Scientist: This site poses a charge problem. The target, a DUF1488 domain-containing protein from Vibrio, presents helices studded with acids (D44, D64, E66, E67, E70, E74), with greasy F63 and L68 among them and F7 on a nearby loop. A binder has to answer that negative charge, cover the greasy patches and cope with R60, a lone positive charge amid the acids. Here are the target and the starting antibody Fv, with each chain numbered straight through from its first residue.
Target sequence: MNQNILFTDQKHWDDSRQCVVFFAQQSGQLIACSASLSLLSQLDHQTLSSEKQALEAFQRVQFDLEELAEQAIEDEAFSPSGEIDLG
Starting HC and LC: VH: EVQLVESGPALVKPTQTLTLTCSFSGFSKKGRFSVESWIRQPPGKALEWLALIMTHRDKDYITYSSSLKTRLTISKDTSKSQVVLTMTNMDPVDTATYYCARPDGRFLSLLNASELWGRGTLVTVSS VL: QPVLTQPPSASGTPGQRVTISCSGSSSDIEHFGFSWYQQVPGTAPKLLIYGNLNRPSGVPDRFSGSKSATSASLAISGLQSEDEADYYCAASGGSGRRILVFGGGTKLTVL

Here is the predicted structure of the unmutated complex.
């Protein structure tokens, strides 16, 4: 029964992609989810330019990102590497 | 076809408790994230937000106006598409049109932008 | 809880551009999204602007919004007589987007 998507407390900044990576868990599988600075700036309603700003914004908009990721997982919108790229 | 309908008494006596229901119809509720608000407007005066309920994964997150927090209770039945507001100890200064409002769609819910409003219901508090 | 301050009135003539300001009282509003509502007397408010600068479908592009730090602005270009109404800014934010505040409203008169 594959009903629950849960999010872990793990997150990190990926400097090469300029995104925050966070993790969903479904049926014992970890799914990497990424949110770009641009998406974070849109959800946080301000321009973000640094790792520190991105991680702080992530905390403020975490419910929004989890909702987007959950929907993308339910829609099976995985990248070729099996990740969720929220943009 | 999308509608929000406020229902409740038009007249309330001072000290009584007001109960208002907001019913939603005409749209699909597929997302697990939604936001509904109650707002009031005394005659000739500004809009005042009262309460907000956000639902994510069958858990409700509730916020009240700080000045009215002790008098307000909001609840939601997602299966019935209803949100209920109670406000205790009504006073003549609480005479206002009461609106329910919500975003239409997931993105507007994320931004908490109330696109859909009921027509409002006037509640008069009079001895 | 934050406060949004608007001028109580504004005016303009048809064809001109009018700007309505909205000032926030708290630095927390730097992380809030602004929205703008038009209310014709006797009717429910109508959403004009969300997310600081976006228009819902059906709102003409002569309505525009902007944000700077804790302040927001609504601009109405090509002013028309039917734009005479009350205008409210609102801001939403906080953890899980659980806070919503309205400004005091601005009565726009079209001369």
């Amino acid at each position: 029964m594959n009903q629950n998507i849960l999010f872990t407390d793990q997150k990190h900044w990926d400097d090469s992609r300029q995104c925050v990576v966070f993790f969903a868990q479904q049926s014992g599988q970890l799914i990497a989810c990424s949110a770009s600075l641009s998406l974070l700036s849109q959800l946080d309603h301000q321009t973000l330019s640094s790792e520190k700003q991105a991680l702080e914004a992530f905390q403020r908009v975490q419910f929004d990102l989890e909702e987007l990721a959950e929907q993308a997982i339910e829609d099976e919108a995985f990248s070729p590497s099996g990740e969720i790229d929220l943009g | 076809e999308v509608q929000l309908v406020e229902s409740g008494p038009a007249l309330v006596k001072p000290t009584q408790t007001l109960t208002l229901t907001c019913s939603f119809s005409g749209f699909s509720k597929k997302g697990r994230f939604s936001v509904e608000s109650w707002i009031r407007q005394p005659p000739g005066k500004a809009l005042e937000w009262l309460a907000l309920i956000m639902t994510h994964r069958d858990k409700d997150y509730i916020t009240y106006s700080s000045s009215l927090k002790t008098r307000l209770t909001i609840s939601k039945d997602t299966s019935k598409s209803q949100v209920v507001l109670t406000m205790t100890n009504m006073d003549p200064v609480d005479t206002a049109t009461y609106y329910c409002a919500r975003p239409d769609g997931r993105f507007l819910s994320l931004l908490n932008a109330s696109e859909l409003w009921g027509r409002g219901t006037l509640v008069t508090v009079s001895s | 809880q934050p406060v949004l301050t608007q001028p109580p009135s504004a005016s303009g003539t048809p064809g001109q551009r009018v700007t309505i300001s909205c000032s926030g009282s708290s630095s927390d509003i730097e992380h809030f999204g602004f929205s703008w509502y038009q209310q014709v007397p006797g009717t429910a408010p109508k959403l004009l602007i969300y997310g600081n600068l976006n228009r819902p479908s059906g709102v003409p592009d002569r309505f525009s919004g902007s944000k700077s730090a804790t302040s927001a602005s609504l601009a109405i270009s090509g002013l028309q007589s039917e734009d005479e109404a009350d205008y409210y800014c609102a801001a939403s934010g906080g953890s899980g987007r659980r806070i919503l505040v309205f400004g005091g409203g601005t009565k726009l008169t079209v001369l």

Colleague: Everything I say about structures and outcomes comes from computed predictions; no experiment has tested any of it. In the starting model, HC does most of the acid pairing: R32 with E70 and E74, R57 with E70, R106 with E67. HC M54 and Y61 pack on F63, and HC L110 covers D64 and L68. On the other side, LC R97 pairs with D64, while LC H31 sits by Q46 and R60. This design is the first reference.

Scientist: Take LC H31G in CDR-L1 with LC S95G in CDR-L3. Is binding predicted to be impaired by this pair?

Colleague: Yes, impaired, by prediction. In the reference, H31 hydrogen-bonds to target Q46 and packs on R60, while S95 has no lasting contact. Glycine has no side chain to replace the histidine's contacts, which may matter, but the model finds no reliable placement for the variant and the two replacements aren't separated. The reference stays.

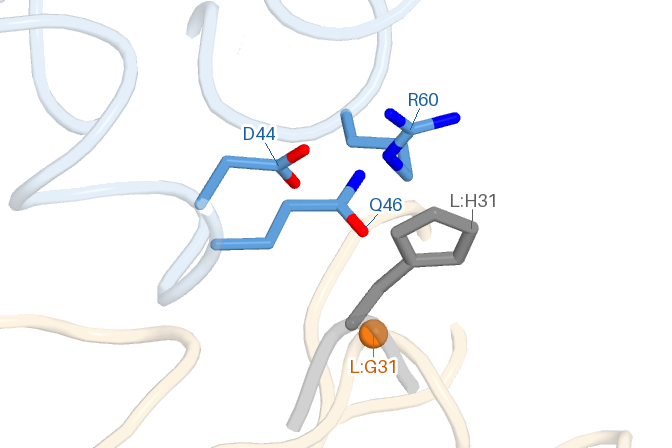
Close-up of LC H31G, with the variant laid onto the earlier design's pose: old side chain gray, new one orange, and target residues D44, Q46 and R60 blue. Throughout, dashed lines are the polar contacts of just the one model drawn; the discussion ignores those that don't recur across predictions.

Scientist: Now HC M54Q in CDR-H2 with LC H31G. Is this variant an upgrade?

Colleague: Yes, a predicted upgrade, and it becomes the reference. Q54 still packs on target F63, as M54 does. At LC 31 the side-chain contacts go, but the glycine's backbone now hydrogen-bonds to Q46 and R60. HC R32 loses its salt bridge with E74. LC H31G also appears in the previous variant, so its effect seems to depend on its company; the contacts don't show which replacement helps here.

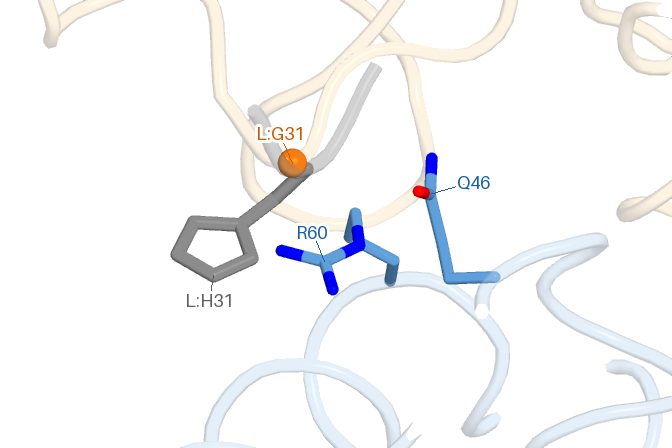
Close-up of LC H31G, with the old binder laid onto the new pose and target residues Q46 and R60 drawn.

Scientist: True or false: HC S109G in CDR-H3 plus LC G31W would cost the binder some of its predicted binding to the target?

Colleague: True, and the predicted loss is large. S109 has no lasting contact in the reference, whereas G31 offers backbone hydrogen bonds to target Q46 and R60. Tryptophan is the bulkiest side chain there is, so crowding at LC 31 is a fair inference, though the variant's pose is too uncertain to confirm it. The reference stays.

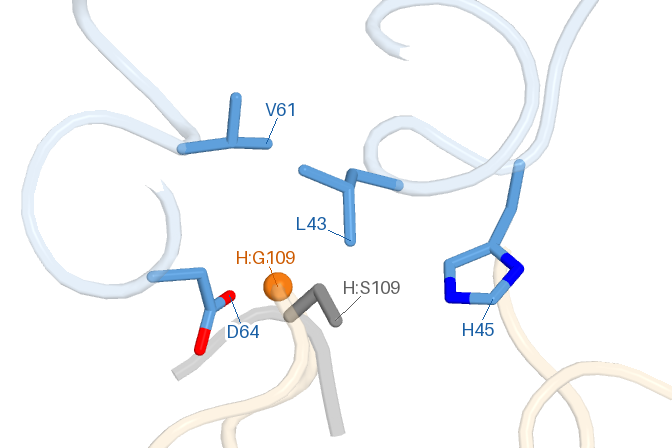
Close-up of HC S109G, with target residues L43, H45, V61 and D64 drawn.

Scientist: Next come neighbours in CDR-H2, HC H56R and HC R57L. With respect to the target, would you kindly let me know whether this variant is predicted to be an improvement on the running best?

Colleague: No, a step backward in the predictions. R56 keeps the packing on target F63 and gains salt bridges with E66, E67 and E70. But R57 in the reference bonds to the backbone of I5, packs on F7 and pairs with E66 and E70, and L57 keeps none of that. Leucine carries no charge, so the likely reading is that the new arginine doesn't make up for the lost one. The reference stays.

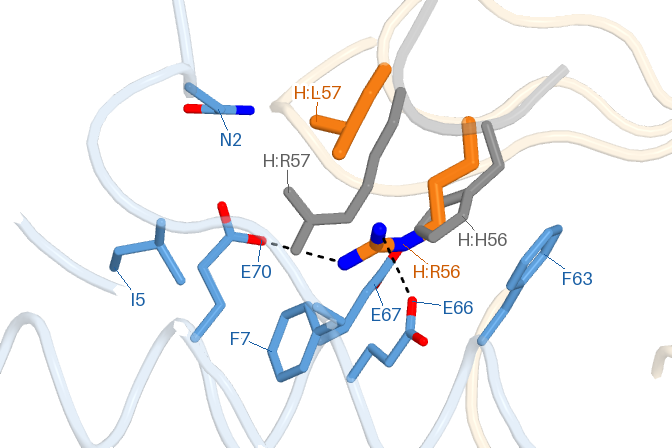
Close-up of HC H56R and HC R57L, with target residues N2, I5, F7, F63, E66, E67 and E70 drawn.

Scientist: Were the binder to carry HC F33R in CDR-H1 and LC R97F in CDR-L3, how would it fare against the target relative to the running best?

Colleague: Likely far worse than the reference, which stays. HC F33 packs on target E67. LC R97 now forms a salt bridge with D44 and also lies against R60, a like charge. Phenylalanine can't pair with D44, so the lost charge may be part of the cost. The new pose is unreliable, and the share owed to F33R is unknown.

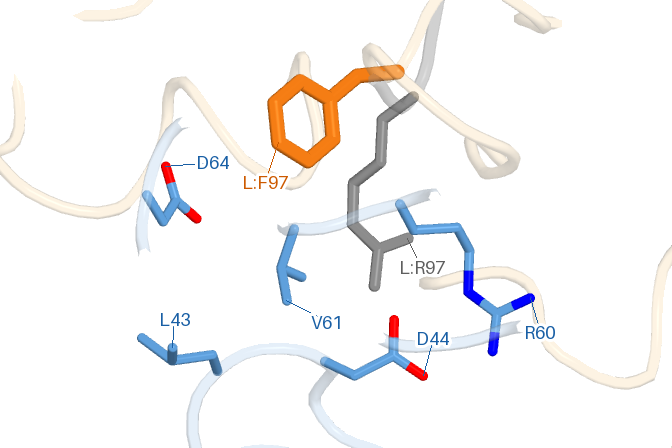
Close-up of LC R97F, with the variant laid onto the earlier design's pose and target residues L43, D44, R60, V61 and D64 drawn.

Scientist: Consider HC L111Y in CDR-H3 with LC G96R in CDR-L3. Is binding predicted to be impaired?

Colleague: Not at all; it's predicted to be enhanced, and this is the new reference. L111 has no lasting contact, while Y111 hydrogen-bonds to target Q42 and packs on H45. Tyrosine is both aromatic and polar, which plausibly suits that pair. R96 packs on F63 and, less expectedly, on R60. The whole pose shifts: HC R106 gains Q71, while HC Q54 lets go of F63. Neither replacement can be credited alone.

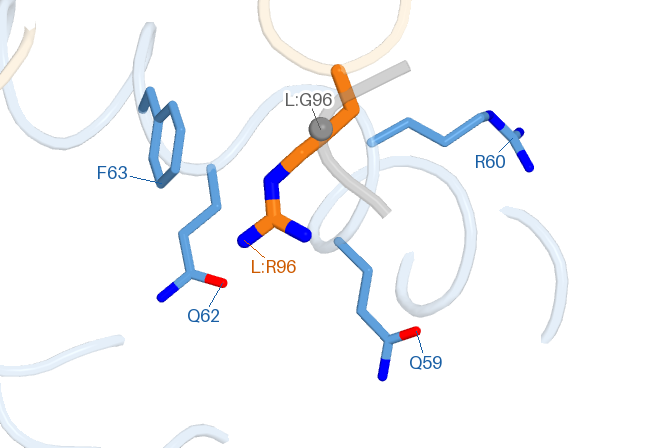
Close-up of LC G96R, with target residues Q59, R60, Q62 and F63 drawn.

Scientist: HC V35Y in CDR-H1 and LC G33V in CDR-L1 both enlarge a side chain. Is the variant an upgrade?

Colleague: No, a large predicted downgrade, so the reference stays. V35 has no lasting contact with the target, and G33 only comes near H45. With so little interface to lose, the added bulk may be disturbing the binder's own loops, but the variant's pose is too unsure to show it.

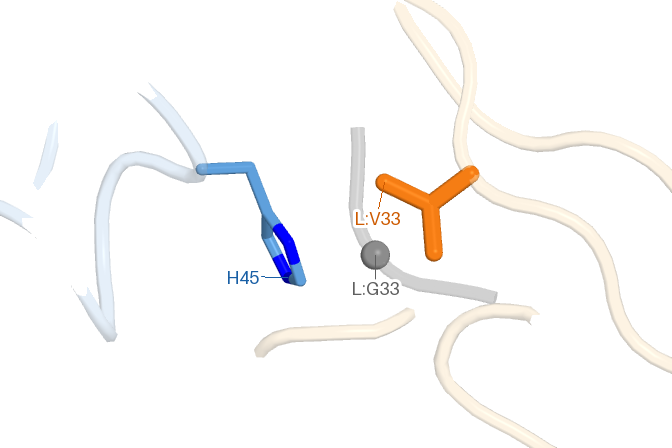
Close-up of LC G33V, with target residue H45 drawn.

Scientist: True or false: LC S95G with LC R97D would cost the binder some of its predicted binding to the target?

Colleague: True, with a large predicted loss; the reference stays. The S95 side chain bonds to the backbone of target F63 and packs on it. G95 loses both but keeps its backbone hydrogen bond to D64. R97 now has only like-charged R60 close by, yet D97 makes no lasting contact there. A negative charge probably sits poorly on so acidic a surface. HC R57 also loses I5, and HC Y111 loses H45.

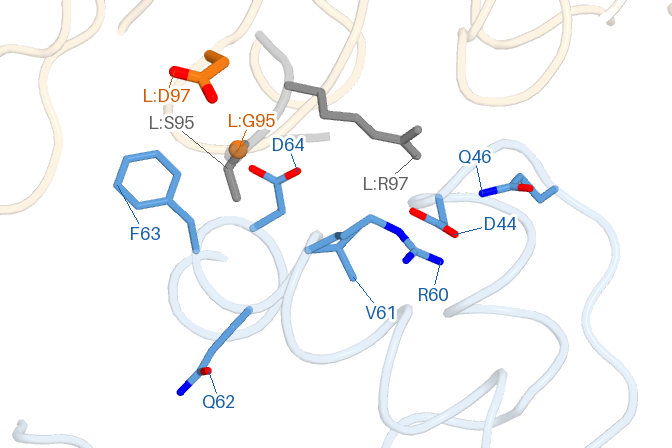
Close-up of LC S95G and LC R97D, with target residues D44, Q46, R60, V61, Q62, F63 and D64 drawn.

Scientist: HC R106T is in CDR-H3 and LC G94T in CDR-L3. Would you kindly let me know whether this variant is predicted to be an improvement on the running best?

Colleague: No, a long step backward by prediction, and the reference stays. R106 is a hub: it pairs with target E67 and E74 and hydrogen-bonds to Q71. Threonine is short and uncharged, so it can't form those salt bridges, a likely part of the cost. G94 lies close to L43, H45, R60, V61 and D64 without gripping any of them, and its share is unresolved.

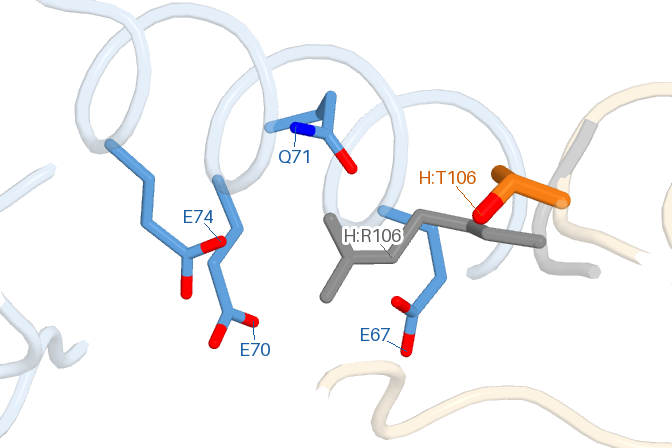
Close-up of HC R106T, with the variant laid onto the earlier design's pose and target residues E67, E70, Q71 and E74 drawn.

Scientist: Were the binder to carry LC S92Q and LC G94R, both in CDR-L3, how would it fare against the target relative to the running best?

Colleague: Likely far worse than the reference, which stays. S92 merely comes near target H45, and G94 sits in its close-set spot by the target. Both replacements are much larger, so crowding is the natural inference, but no dependable pose shows where the new side chains go.

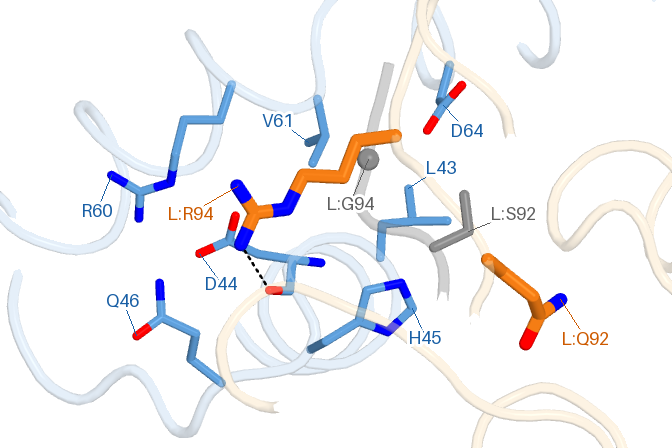
Close-up of LC G94R and LC S92Q, with target residues L43, D44, H45, Q46, R60, V61 and D64 drawn.

Scientist: LC G94R again, this time with LC F32Y in CDR-L1. Is binding predicted to be impaired?

Colleague: Yes, badly, by prediction, and the reference stays. Y32 keeps F32's loose proximity to target H45. R94 looks good on paper, with a salt bridge to D44 and packing on R60 and V61. Elsewhere, though, HC H56 loses E66, HC Y111 loses H45 and LC S95 loses its backbone bond to D64. A large side chain at 94 may be gaining its own contacts at its neighbours' expense.

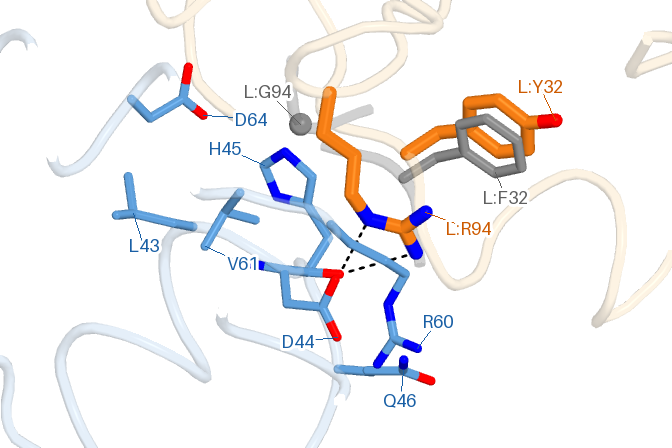
Close-up of LC G94R and LC F32Y, with target residues L43, D44, H45, Q46, R60, V61 and D64 drawn.

Scientist: LC R97P and LC R98N remove adjacent arginines from CDR-L3. Is that an upgrade?

Colleague: No, a large predicted downgrade; the reference stays. R98 holds a salt bridge with target D64, while R97 has only R60 nearby. Asparagine is neutral and can't keep that salt bridge, a probable contributor. The pose is unreliable, and proline's part can't be separated.

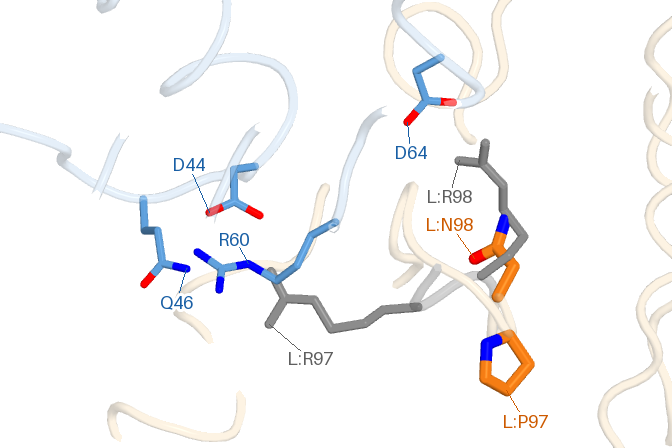
Close-up of LC R97P and LC R98N, with the variant laid onto the earlier design's pose and target residues D44, Q46, R60 and D64 drawn.

Scientist: True or false: LC G94Y with LC R97D would cost the binder some of its predicted binding to the target?

Colleague: True, and again the predicted loss is large, so the reference stays. Tyrosine brings bulk to the tight spot at 94, and aspartate brings negative charge to an acidic surface. Either could plausibly hurt, but the model offers no trustworthy pose to apportion the loss.

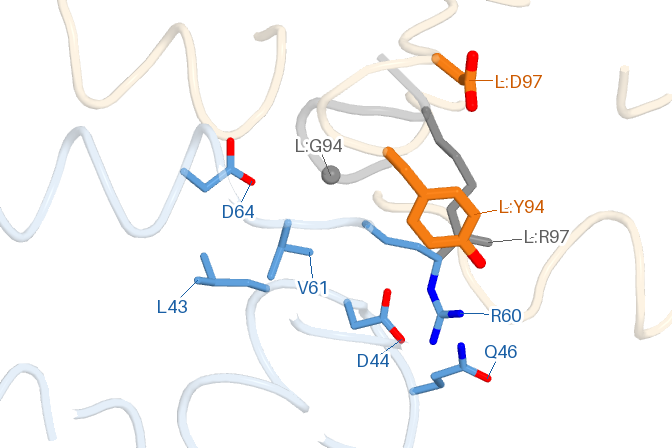
Close-up of LC G94Y and LC R97D, with target residues L43, D44, Q46, R60, V61 and D64 drawn.

Scientist: LC G33I and LC S95I put greasy, branched side chains into CDR-L1 and CDR-L3. Would you kindly let me know whether this variant is predicted to be an improvement on the running best?

Colleague: No, far from it in the predictions; the reference stays. I33 gains packing on target H45, but I95 loses the contacts with F63 and D64 and ends up merely near Q59. Isoleucine's side chain can't hydrogen-bond as serine's does, which may contribute. The pose shifts too: HC R32 gains a salt bridge with E67, while HC R106 loses its hydrogen bond to Q71.

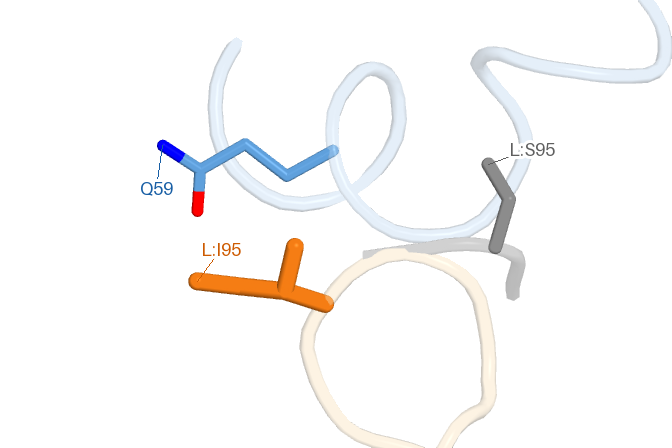
Close-up of LC S95I, with the old binder laid onto the new pose and target residue Q59 drawn.

Scientist: Were the binder to carry HC Y111F and LC G93S, how would it fare against the target relative to the running best?

Colleague: Likely far worse than the reference, which stays. Phenylalanine keeps the aromatic ring but lacks the hydroxyl, so the hydrogen bond from Y111 to target Q42 can't survive, a likely part of the cost. G93, in CDR-L3, is only near H45, and what serine does there is unclear because the pose is not dependable.

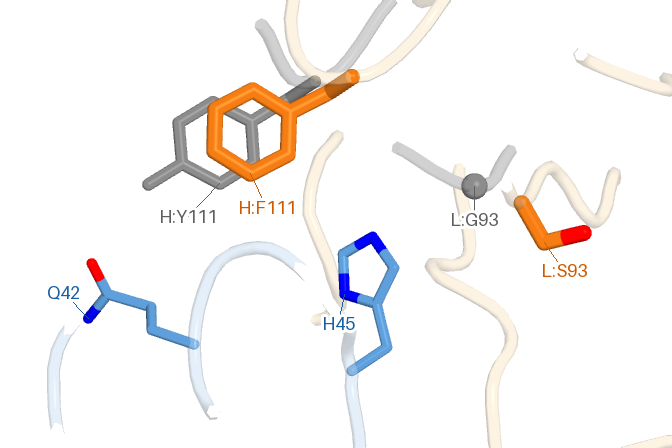
Close-up of HC Y111F and LC G93S, with target residues Q42 and H45 drawn.

Scientist: HC L108P is in CDR-H3, and LC S95G returns with it. Is binding predicted to be impaired?

Colleague: Not at all; it's predicted to be enhanced, and the variant becomes the reference. The contacts don't explain why. Neither L108 nor P108 holds the target. G95 gives up the side-chain contacts with F63 but keeps its backbone bond to D64, and LC R96 lets go of R60. Proline stiffens a backbone, so a steadier loop is possible, but that is only an inference.

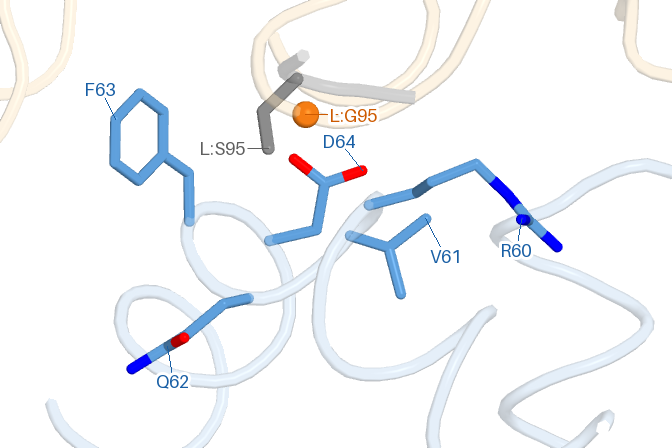
Close-up of LC S95G, with target residues R60, V61, Q62, F63 and D64 drawn.

Scientist: Next, HC R57F in CDR-H2 with LC G33A in CDR-L1. Is it an upgrade?

Colleague: No, a large predicted downgrade; the reference stays. F57 still packs on target F7 but loses the backbone of I5 and the salt bridge with E70. An uncharged ring can't replace that pairing, which probably matters. HC H56 also loses its hold on E67. A33 gains packing on H45, and HC R106 gains a salt bridge with D75, yet the prediction still falls.

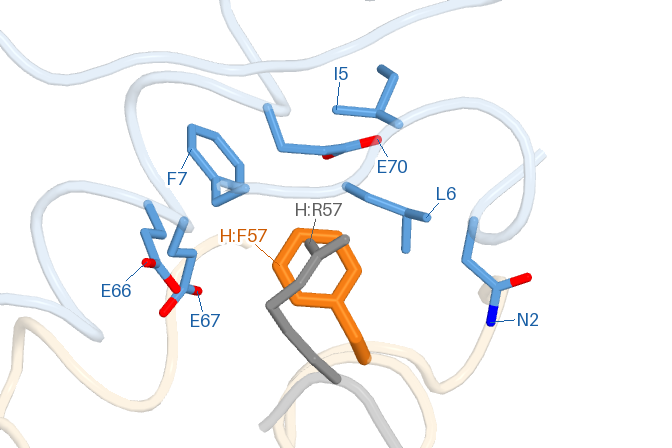
Close-up of HC R57F, with target residues N2, I5, L6, F7, E66, E67 and E70 drawn.

Scientist: True or false: LC G31Y with LC G93Q would cost the binder some of its predicted binding to the target?

Colleague: True, with a large predicted loss, and the reference stays. G31 now shares a backbone-to-backbone hydrogen bond with target H45, and G93 lies near the same residue. Both replacements add bulk beside H45, so crowding is a reasonable suspicion, though no reliable pose confirms it.

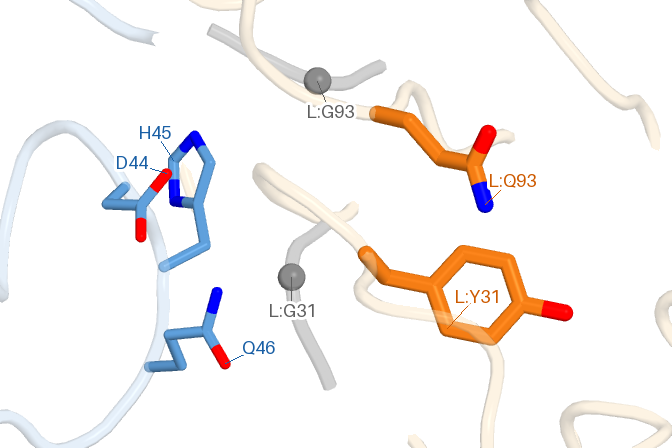
Close-up of LC G31Y and LC G93Q, with the variant laid onto the earlier design's pose and target residues D44, H45 and Q46 drawn.

Scientist: Which design stands as the overall best?

Colleague: The one with HC L108P and LC S95G, built on HC M54Q, LC H31G, HC L111Y and LC G96R. It is predicted to be far better than the start, with moderate confidence in its interface.
Final HC and LC: VH: EVQLVESGPALVKPTQTLTLTCSFSGFSKKGRFSVESWIRQPPGKALEWLALIQTHRDKDYITYSSSLKTRLTISKDTSKSQVVLTMTNMDPVDTATYYCARPDGRFPSLYNASELWGRGTLVTVSS VL: QPVLTQPPSASGTPGQRVTISCSGSSSDIEGFGFSWYQQVPGTAPKLLIYGNLNRPSGVPDRFSGSKSATSASLAISGLQSEDEADYYCAASGGGRRRILVFGGGTKLTVL

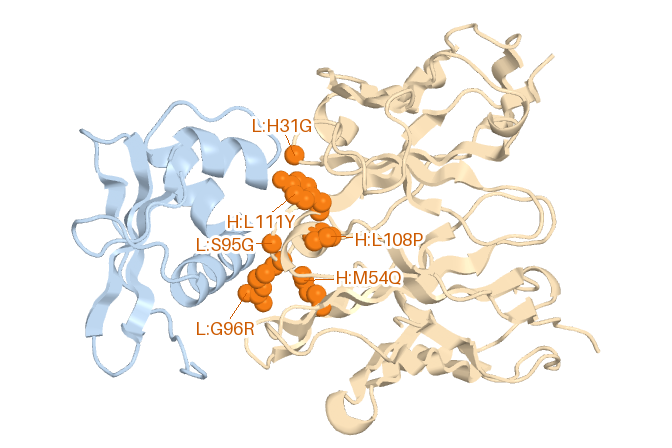
The whole final complex, with the target pale blue, the binder pale orange, and the side chains that differ from the start shown as orange spheres.

Scientist: So what does this target want from a binder?

Colleague: The predictions favor positive charge set against the acids. On HC, R57 reaches E70 and the I5–F7 loop, and R106 ties together E67, Q71 and E74. Leucine or phenylalanine at 57 and threonine at 106 all fare worse. On LC, R98 pairs with D64, and R97 seems worth keeping even though its contacts in the final design are unclear: phenylalanine, proline and aspartate all lose there. Each of those variants carries a second replacement, so these are leanings, not proofs.

Scientist: And beyond charge?

Colleague: HC 111 seems to want an aromatic residue with a hydroxyl, for H45 and Q42. HC H56 bridges F63, E66 and E67; arginine there finds more acids, but it is tried only alongside the loss of R57, so it remains open. HC Y61 on F63 and HC L110 on D64 and L68 supply packing and are never varied. LC R96 covers F63 and arrives in a winning pair.

Scientist: What should a designer avoid?

Colleague: Bulk in the light-chain loops near H45 and R60. Glycine looks best at LC 33, 93 and 94, where every replacement tried loses, and at LC 31, where tryptophan and tyrosine lose. LC 95 favors something small, though glycine there wins only in one pairing. Avoid aspartate at LC 97 too, and don't judge a side chain by its new contacts alone: LC G94R finds a salt bridge and is still predicted to be far worse.